Engineer: The binder covers a face of the small ribosomal subunit protein bS6 from Chloroflexota, made mostly of beta strands with adjoining loops and a helix.

The target sequence is: MREYEVVVIVQPDLDDTAFADVVGRISGWIKDSGGEVSKTDVWGKRQLAYPIRKYNEGQYFLMNVKMAPTFGTELDRNLRFLEPVIRYMLVAK

The starting minibinder, 94 residues long, is: SKRKERMRQLRRNIDELIEAAETGRPIRSYKFGLEEFKQDKKKNIDKFIDETEKEKDLKNKAIKILGILMDAYNILTKEQIKRLKELAKEVFSQ

Folding the sequences together gives this model.
């Protein structure tokens, strides 16, 4: 297991319930892999430097996680099919 | 405080992407729309950096720097990397 920071940008037009579902799904995938999520920090809606999918804003959150490095490929696959996620970045600590 | 921790994490993420841009090291990130970025927005990267320089809120400026780096770190010119690095230094020296 290694520590990572996961930065996620979500489309801005989700209500609070839909946003919480996105966070919960990502957390669940990491926990189901045998990892853990030590912190989830919601930064809120922020203006983008340029439009993504014609959105001018995105909702940002960061997770501090522990997970196997090999799970990154599965996480990437899962995030690609989670429609509200417009960008993410996985950074090793 | 939580605010200071958020700025520290932004700094770490920005520094990691700048290092990846300088060294050619890949970062795992969401790639859908990257080809769209290359075809539509690559020619406007300098404009995006210019608009980021005008951002008055330091947290928003850091987030915009991060967003440009997340999408473009592997296609930035050396001059564009230098501009983003200098902007990041300005933000995190406050």
């Amino acid at each position: 297991m290694r520590e990572y920071e996961v930065v996620v940008i979500v489309q801005p037009d989700l209500d609070d319930t839909a946003f919480a579902d996105v966070v919960g799904r990502i957390s669940g995938w990491i926990k189901d892999s045998g990892g853990e999520v030590s912190k989830t920090d919601v930064w809120g809606k922020r203006q983008l430097a340029y439009p993504i999918r014609k959105y001018n804003e995105g909702q940002y959150f960061l997770m501090n996680v522990k997970m196997a490095p090999t799970f990154g490929t599965e996480l990437d696959r899962n995030l690609r099919f989670l429609e509200p996620v417009i960008r993410y970045m996985l950074v090793a600590k | 405080s939580k605010r200071k921790e958020r700025m520290r994490q932004l700094r770490r993420n920005i520094d990691e992407l700048i290092e990846a841009a300088e060294t050619g090291r890949p970062i795992r990130s969401y790639k859908f729309g990257l080809e769209e970025f290359k075809q539509d927005k690559k020619k406007n990267i300098d404009k995006f950096i210019d608009e980021t320089e005008k951002e008055k809120d330091l947290k928003n400026k850091a987030i915009k720097i991060l967003g440009i780096l997340m999408d473009a770190y592997n296609i930035l010119t050396k001059e564009q990397i230098k501009r983003l690095k200098e902007l990041a230094k300005e933000v995190f020296s406050q």

How do they fit together?

Analyst: Binder helices 1 and 3 lie across the target's sheet, around W43 and M89. A short binder strand and its preceding loop pair with the backbone of target Y88 and L90, while helix 2 meets target Y50. All structures and binding outcomes here are computed predictions, not measurements.

Engineer: With that as the working design, what does mutating the binder with R28→S + F48→N do?

Analyst: The mutant ranks far lower. Binder R28 originally touches target G72 and L90, and binder F48 rests on target Y50. The mutant cannot be placed reliably, so its contacts offer no explanation.

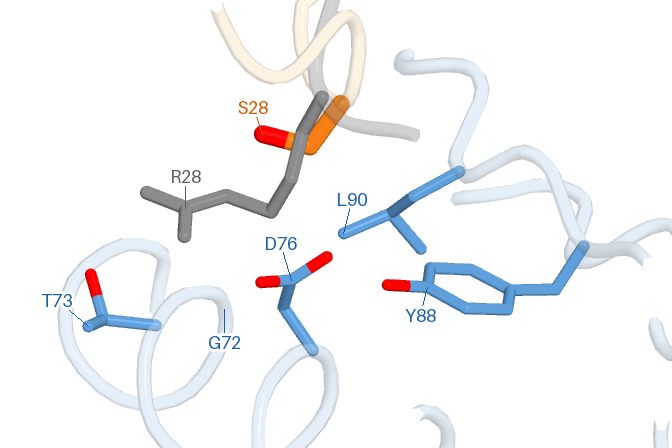
R28→S, with the old side chain gray, the new one orange, and target residues including G72 and L90 blue. These views use one predicted model apiece and draw its polar contacts as dashes; the description keeps to bonds found in a majority of the models.

Engineer: And L17→M + R28→F + F37→Y?

Analyst: It ranks lower. Positions 17 and 37 keep their partners, but F28 lies against target Y88 and M89, without arginine's backbone hydrogen bond to target L90. The binder also shifts, and no single mutation can be blamed.

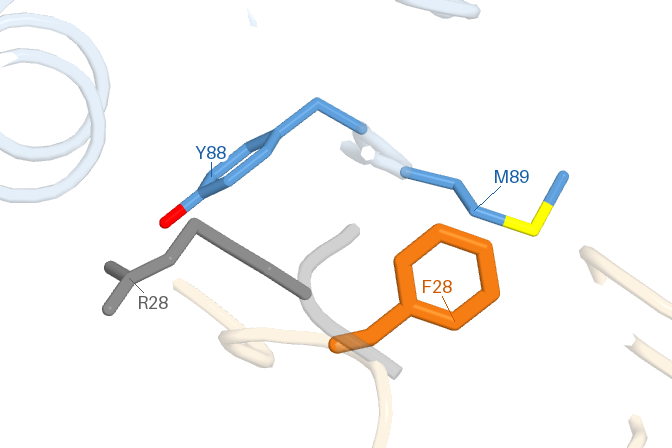
R28→F beside target Y88 and M89, with the old binder overlaid on the new pose.

Engineer: What about M70→Y?

Analyst: That ranks far lower. The methionine on helix 3 nestles against target Y88 and M89, whereas tyrosine yields no dependable pose. A rigid, bulky ring probably fits poorly there.

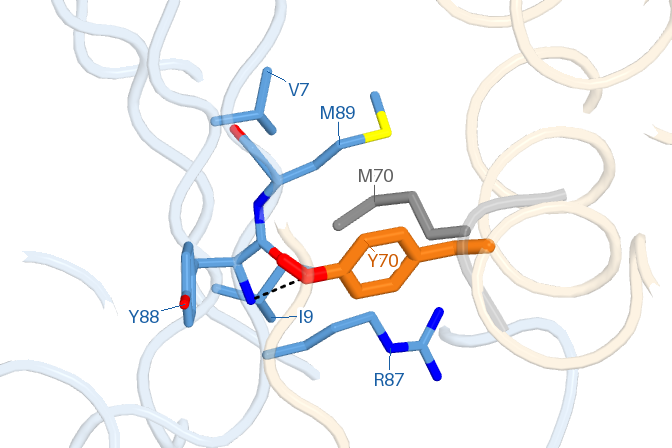
M70→Y among target V7, I9, Y88 and M89.

Engineer: And M70→Q?

Analyst: Glutamine ranks lower. It keeps target M89 but loses Y88, and binder I63 leaves target W43. Its size resembles methionine's, so its polar amide may be what this greasy patch disfavors.

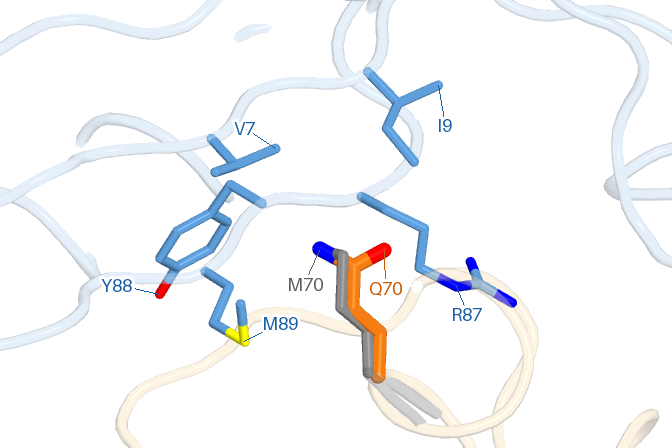
M70→Q among target V7, I9, Y88 and M89.

Engineer: How does L10→P fare?

Analyst: It ranks lower. Leucine leans on target W43, and with proline the binder's placement becomes uncertain. Lacking a backbone NH, proline probably disrupts helix 1.

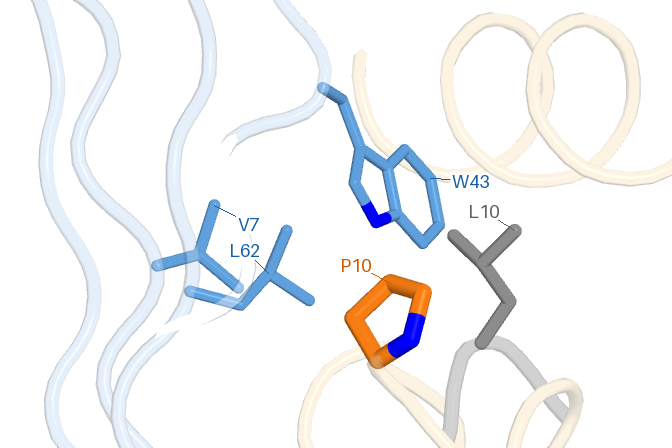
L10→P near target V7, W43 and L62.

Engineer: What of S29→T + Y30→F, in the strand?

Analyst: This mutant ranks higher and becomes the working design. T29 retains contact with target M89, while F30 keeps target Y88 but fewer of tyrosine's other contacts. That hardly explains the gain, though threonine's preference for strands might contribute.

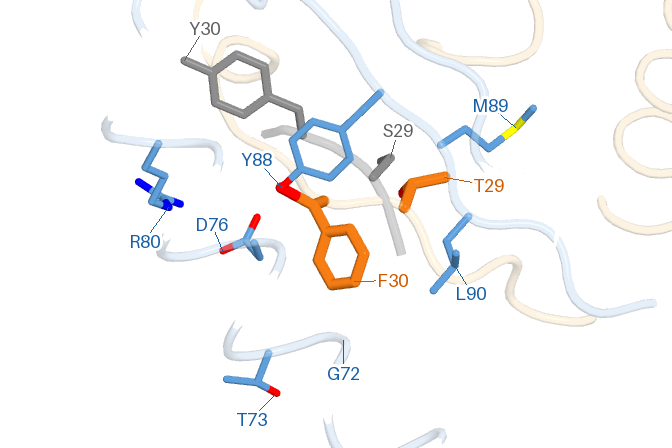
S29→T + Y30→F near target R80, Y88 and M89.

Engineer: I27→T + M70→F?

Analyst: The pair ranks lower. Loop position 27 lets go of target M89, and F70 keeps only M89 from methionine's target partners V7, I9, Y88 and M89. The binder shifts and loses its backbone bond to target L90, again suggesting that a ring fits poorly at 70.

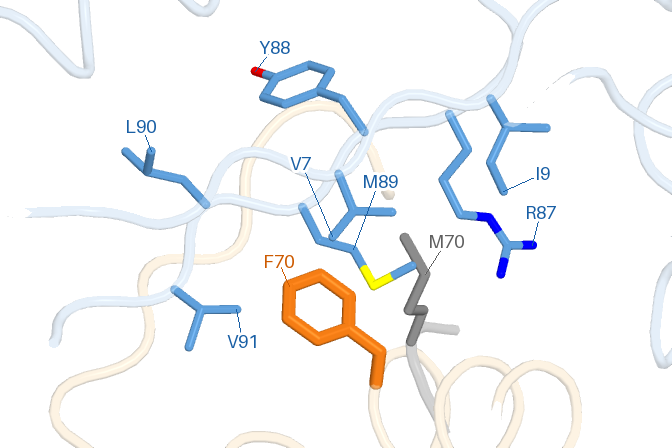
M70→F beside target V7, I9, Y88 and M89.

Engineer: What happens with F32→K?

Analyst: It ranks far higher and is carried forward. Just past the strand, phenylalanine lies against target R53, whereas lysine only grazes target R80. Binder F30 also gains target L79, but these small changes leave so large an effect unexplained.

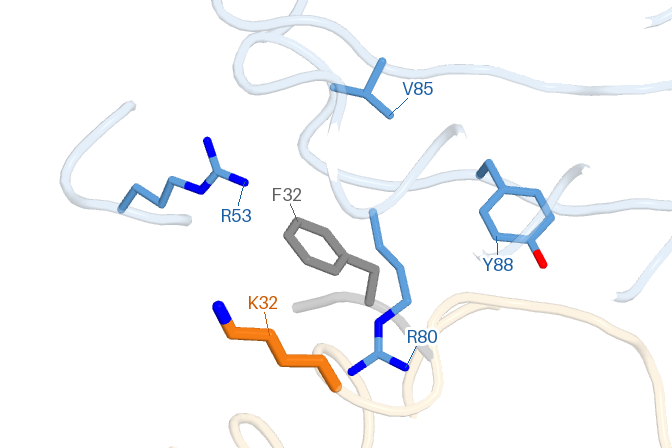
F32→K near target R53, R80 and V85.

Engineer: And K59→E, on helix 3?

Analyst: Glutamate ranks higher and joins the working design. Lysine puts a positive charge beside target R46, while glutamate forms a salt bridge with it. Repulsion likely turns into attraction.

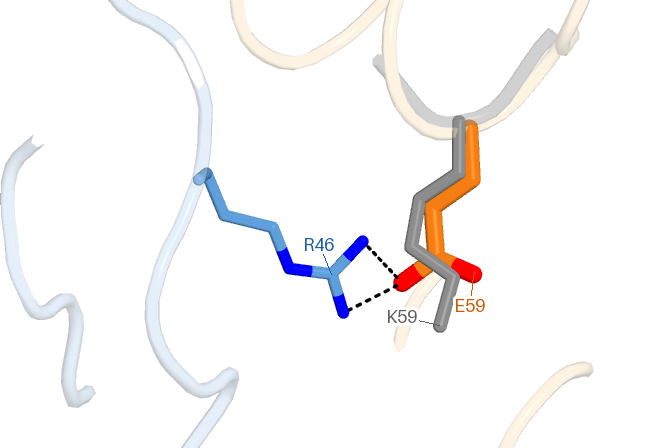
K59→E beside target R46.

Engineer: How about K31→L + I68→T?

Analyst: That mutant ranks far lower. L31 reaches target I52 and R87, where lysine has no lasting contact, but T68 nearly loses isoleucine's hold on target A49. Helix 3 also gives up contacts with target W43 and L48, so loosening there may outweigh the gain.

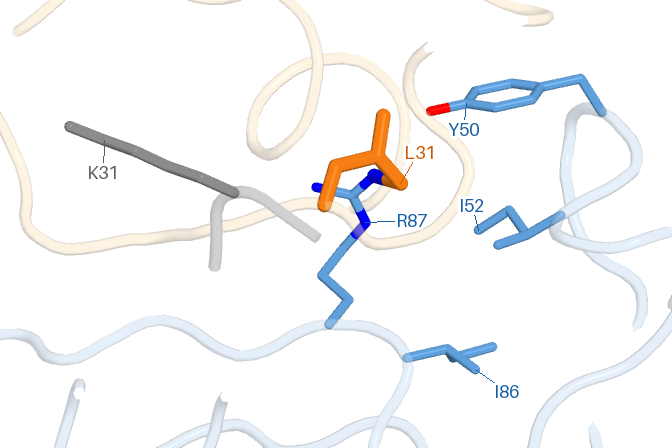
K31→L near target I52 and R87, with the old binder overlaid on the new pose.

Engineer: L17→H + R28→H + G67→Y?

Analyst: Together they rank lower. H17 still meets target M89, and H28 keeps target L90 but loses G72 and Y88. Where glycine offers only a backbone bond to target Y50, Y67 spreads over target I9, L48, A49 and Y50. Added contact does not guarantee better predicted binding.

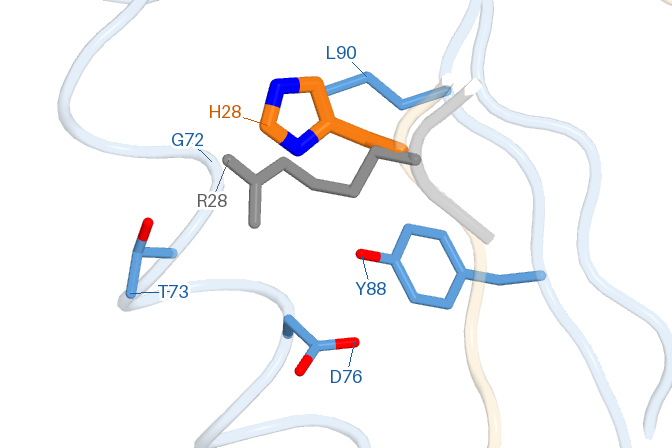
R28→H near target G72, Y88 and L90.

Engineer: What does L10→F + K32→F do?

Analyst: The ranking is about unchanged, so neither is kept. Position 10 stays on target W43, while F32 loses the hydrogen bonds lysine now makes to the backbone of target R80 and V85. Given lysine's earlier advantage, F10 might compensate, but its separate effect is unknown.

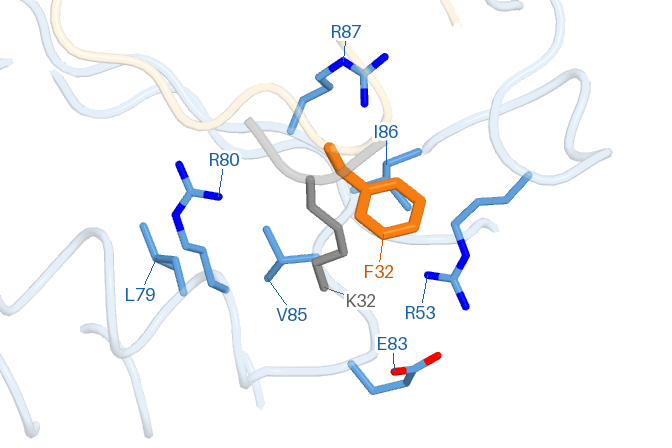
K32→F among target R53, R80 and V85.

Engineer: And going back with F30→Y?

Analyst: Tyrosine ranks higher and is kept. Both rings touch target R80 and Y88 with the same backbone pairing, so the local cause is unclear. Elsewhere, binder R28 gains target D76 and binder M70 gains target V7. This hints that T29 drives the earlier paired gain.

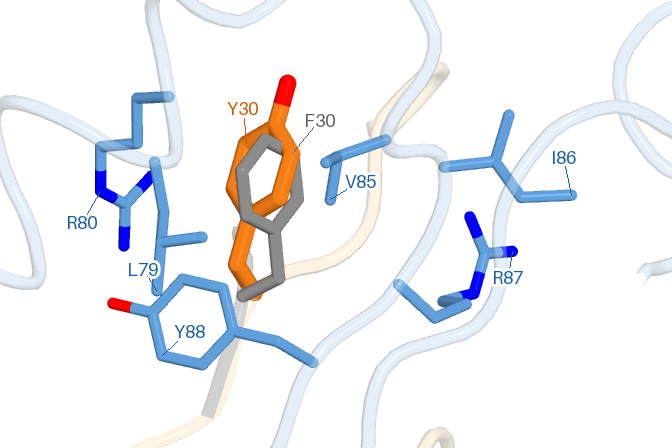
F30→Y beside target L79, R80 and Y88.

Engineer: R28→H + F37→Y + K64→R?

Analyst: This combination ranks lower. H28 adds hydrogen bonds to target D76 and Y88, and position 37 only skims the target either way. R64 keeps target A49 but loses lysine's contacts with Q47 and L48, one possible cost.

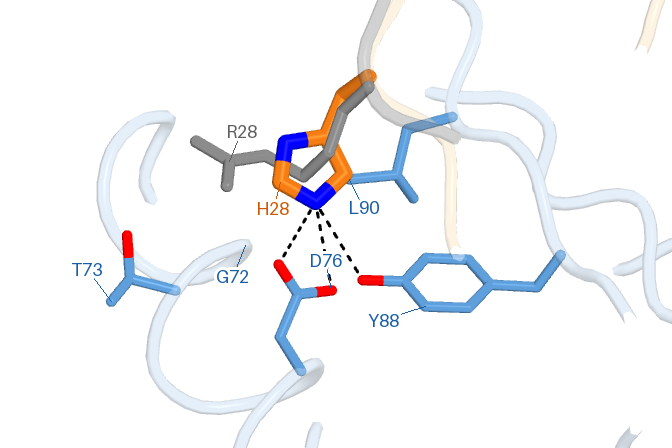
R28→H near target D76, Y88 and L90.

Engineer: What about E5→R + K31→T + K41→L?

Analyst: It ranks higher, and all three enter the working design. Binder position 5 trades a salt bridge with target K39 for one with D41. T31 hydrogen-bonds to target R87, which lysine merely touches, and reaches target I52. L41 stays on target Y50 but drops a bond to the P51 backbone. The credit cannot be divided.

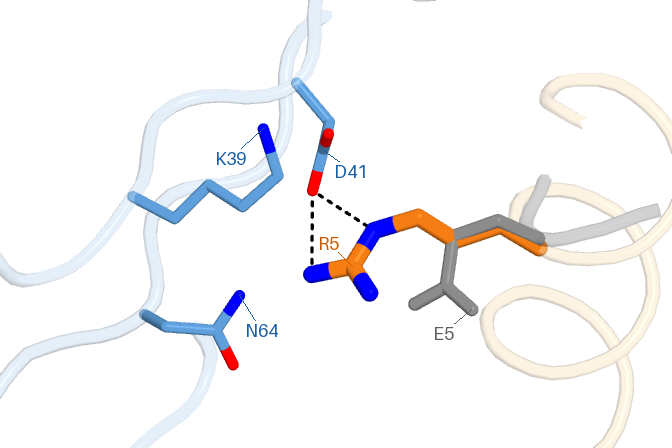
Binder E5→R near target K39, D41 and N64.

Engineer: L17→Y + Y30→Q + K32→E?

Analyst: Those rank far lower. Y17 keeps target M89, and Q30 keeps target R80 and Y88, though without the backbone bond. E32 forms a salt bridge with target R87, abandoning lysine's links to target R53, E83 and I86.

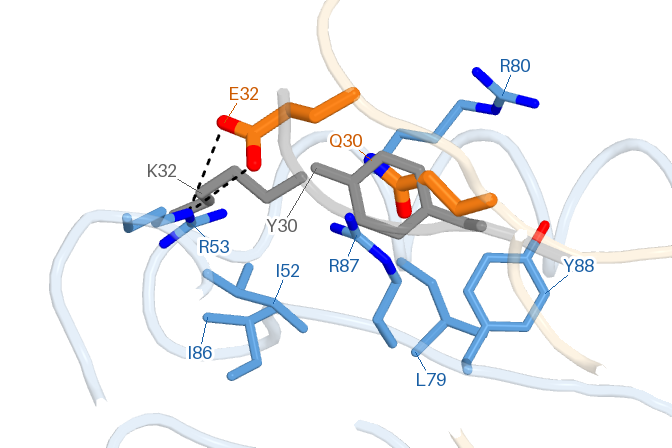
Y30→Q + K32→E near target R53, R80, R87 and Y88.

Engineer: And Y30→Q alone?

Analyst: It ranks about level, and tyrosine stays. Glutamine preserves contact with target R80 and Y88, including the backbone bond, so the ring seems dispensable. The preceding drop therefore likely involves K32→E, L17→Y or the combination.

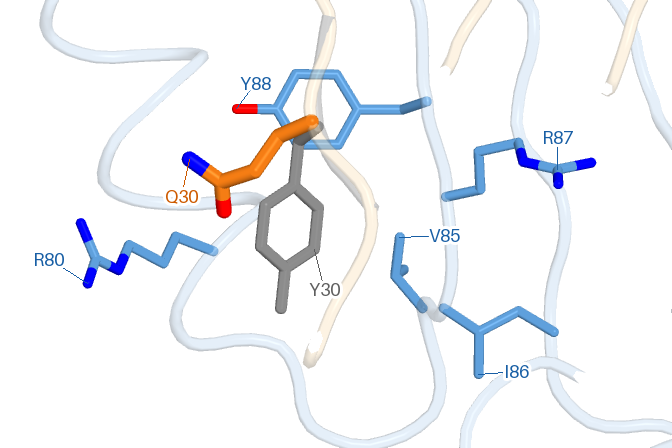
Y30→Q beside target R80 and Y88.

Engineer: How does F48→R compare?

Analyst: Its rank is much the same, and it is not adopted. Either side chain reaches from helix 2 to target Y50, perhaps because arginine's flat tip can also lie against a ring.

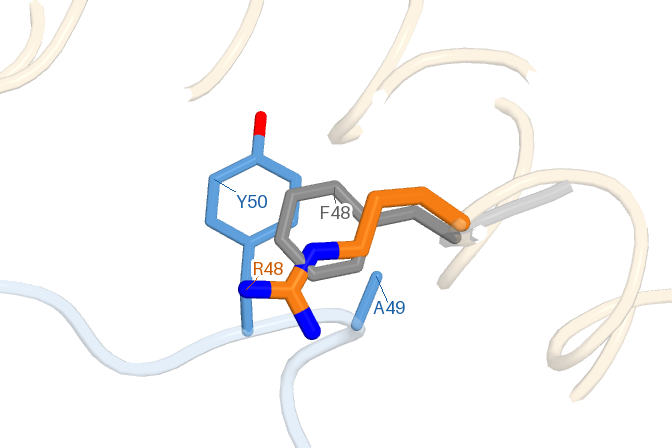
F48→R beside target A49 and Y50.

Engineer: And R12→Y?

Analyst: The rank holds roughly steady, so arginine remains. On helix 1, a salt bridge with target E5 gives way to contacts with target V91 and K93 and a hydrogen bond to the A92 backbone. The exchange appears even.

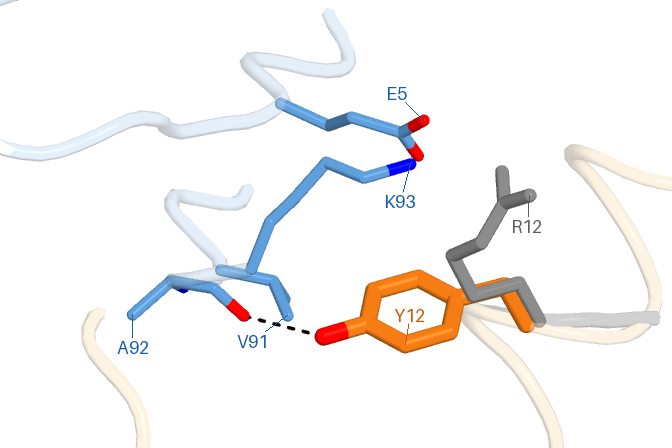
R12→Y near target E5, V91, A92 and K93.

Engineer: Which design ranks highest overall?

Analyst: The one carrying E5→R + S29→T + K31→T + F32→K + K41→L + K59→E. It ranks far higher than the start, with a confidently predicted interface.

Its sequence is: SKRKRRMRQLRRNIDELIEAAETGRPIRTYTKGLEEFKQDLKKNIDKFIDETEKEKDLENKAIKILGILMDAYNILTKEQIKRLKELAKEVFSQ

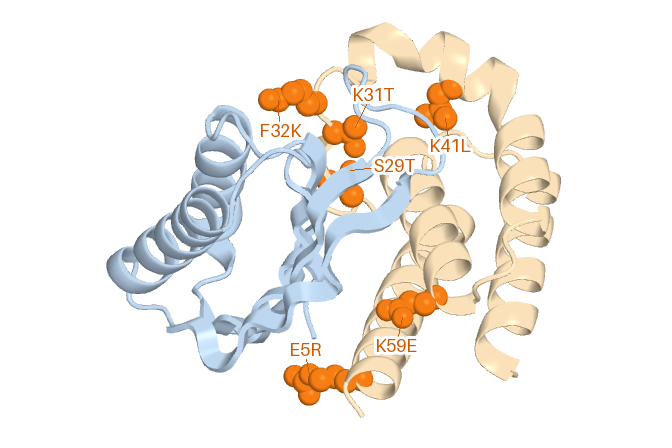
The final complex, with the target pale blue, the binder pale orange, and side chains that differ from the start as orange spheres.

Engineer: So what does this target want from a binder?

Analyst: The predictions favor hydrophobic cover for its sheet, with binder L10 and I63 on target W43, and binder L17, I27 and flexible M70 around target M89. They also favor backbone pairing from binder positions 28 and 30 to target L90 and Y88. Tyrosine or glutamine serves at 30, flanked in the best design by threonines, and phenylalanine or arginine at 48 can cover target Y50.

Around that core, they favor complementary charges: glutamate at 59 facing target R46, and lysine at 32, which ends up beside target E83. They disfavor proline at 10 and tyrosine or glutamine at 70. Mutants that replace binder R28, or loosen binder K64 or I68 from the target's Q47 to A49 stretch, also rank lower, though that caution rests only on combined mutations.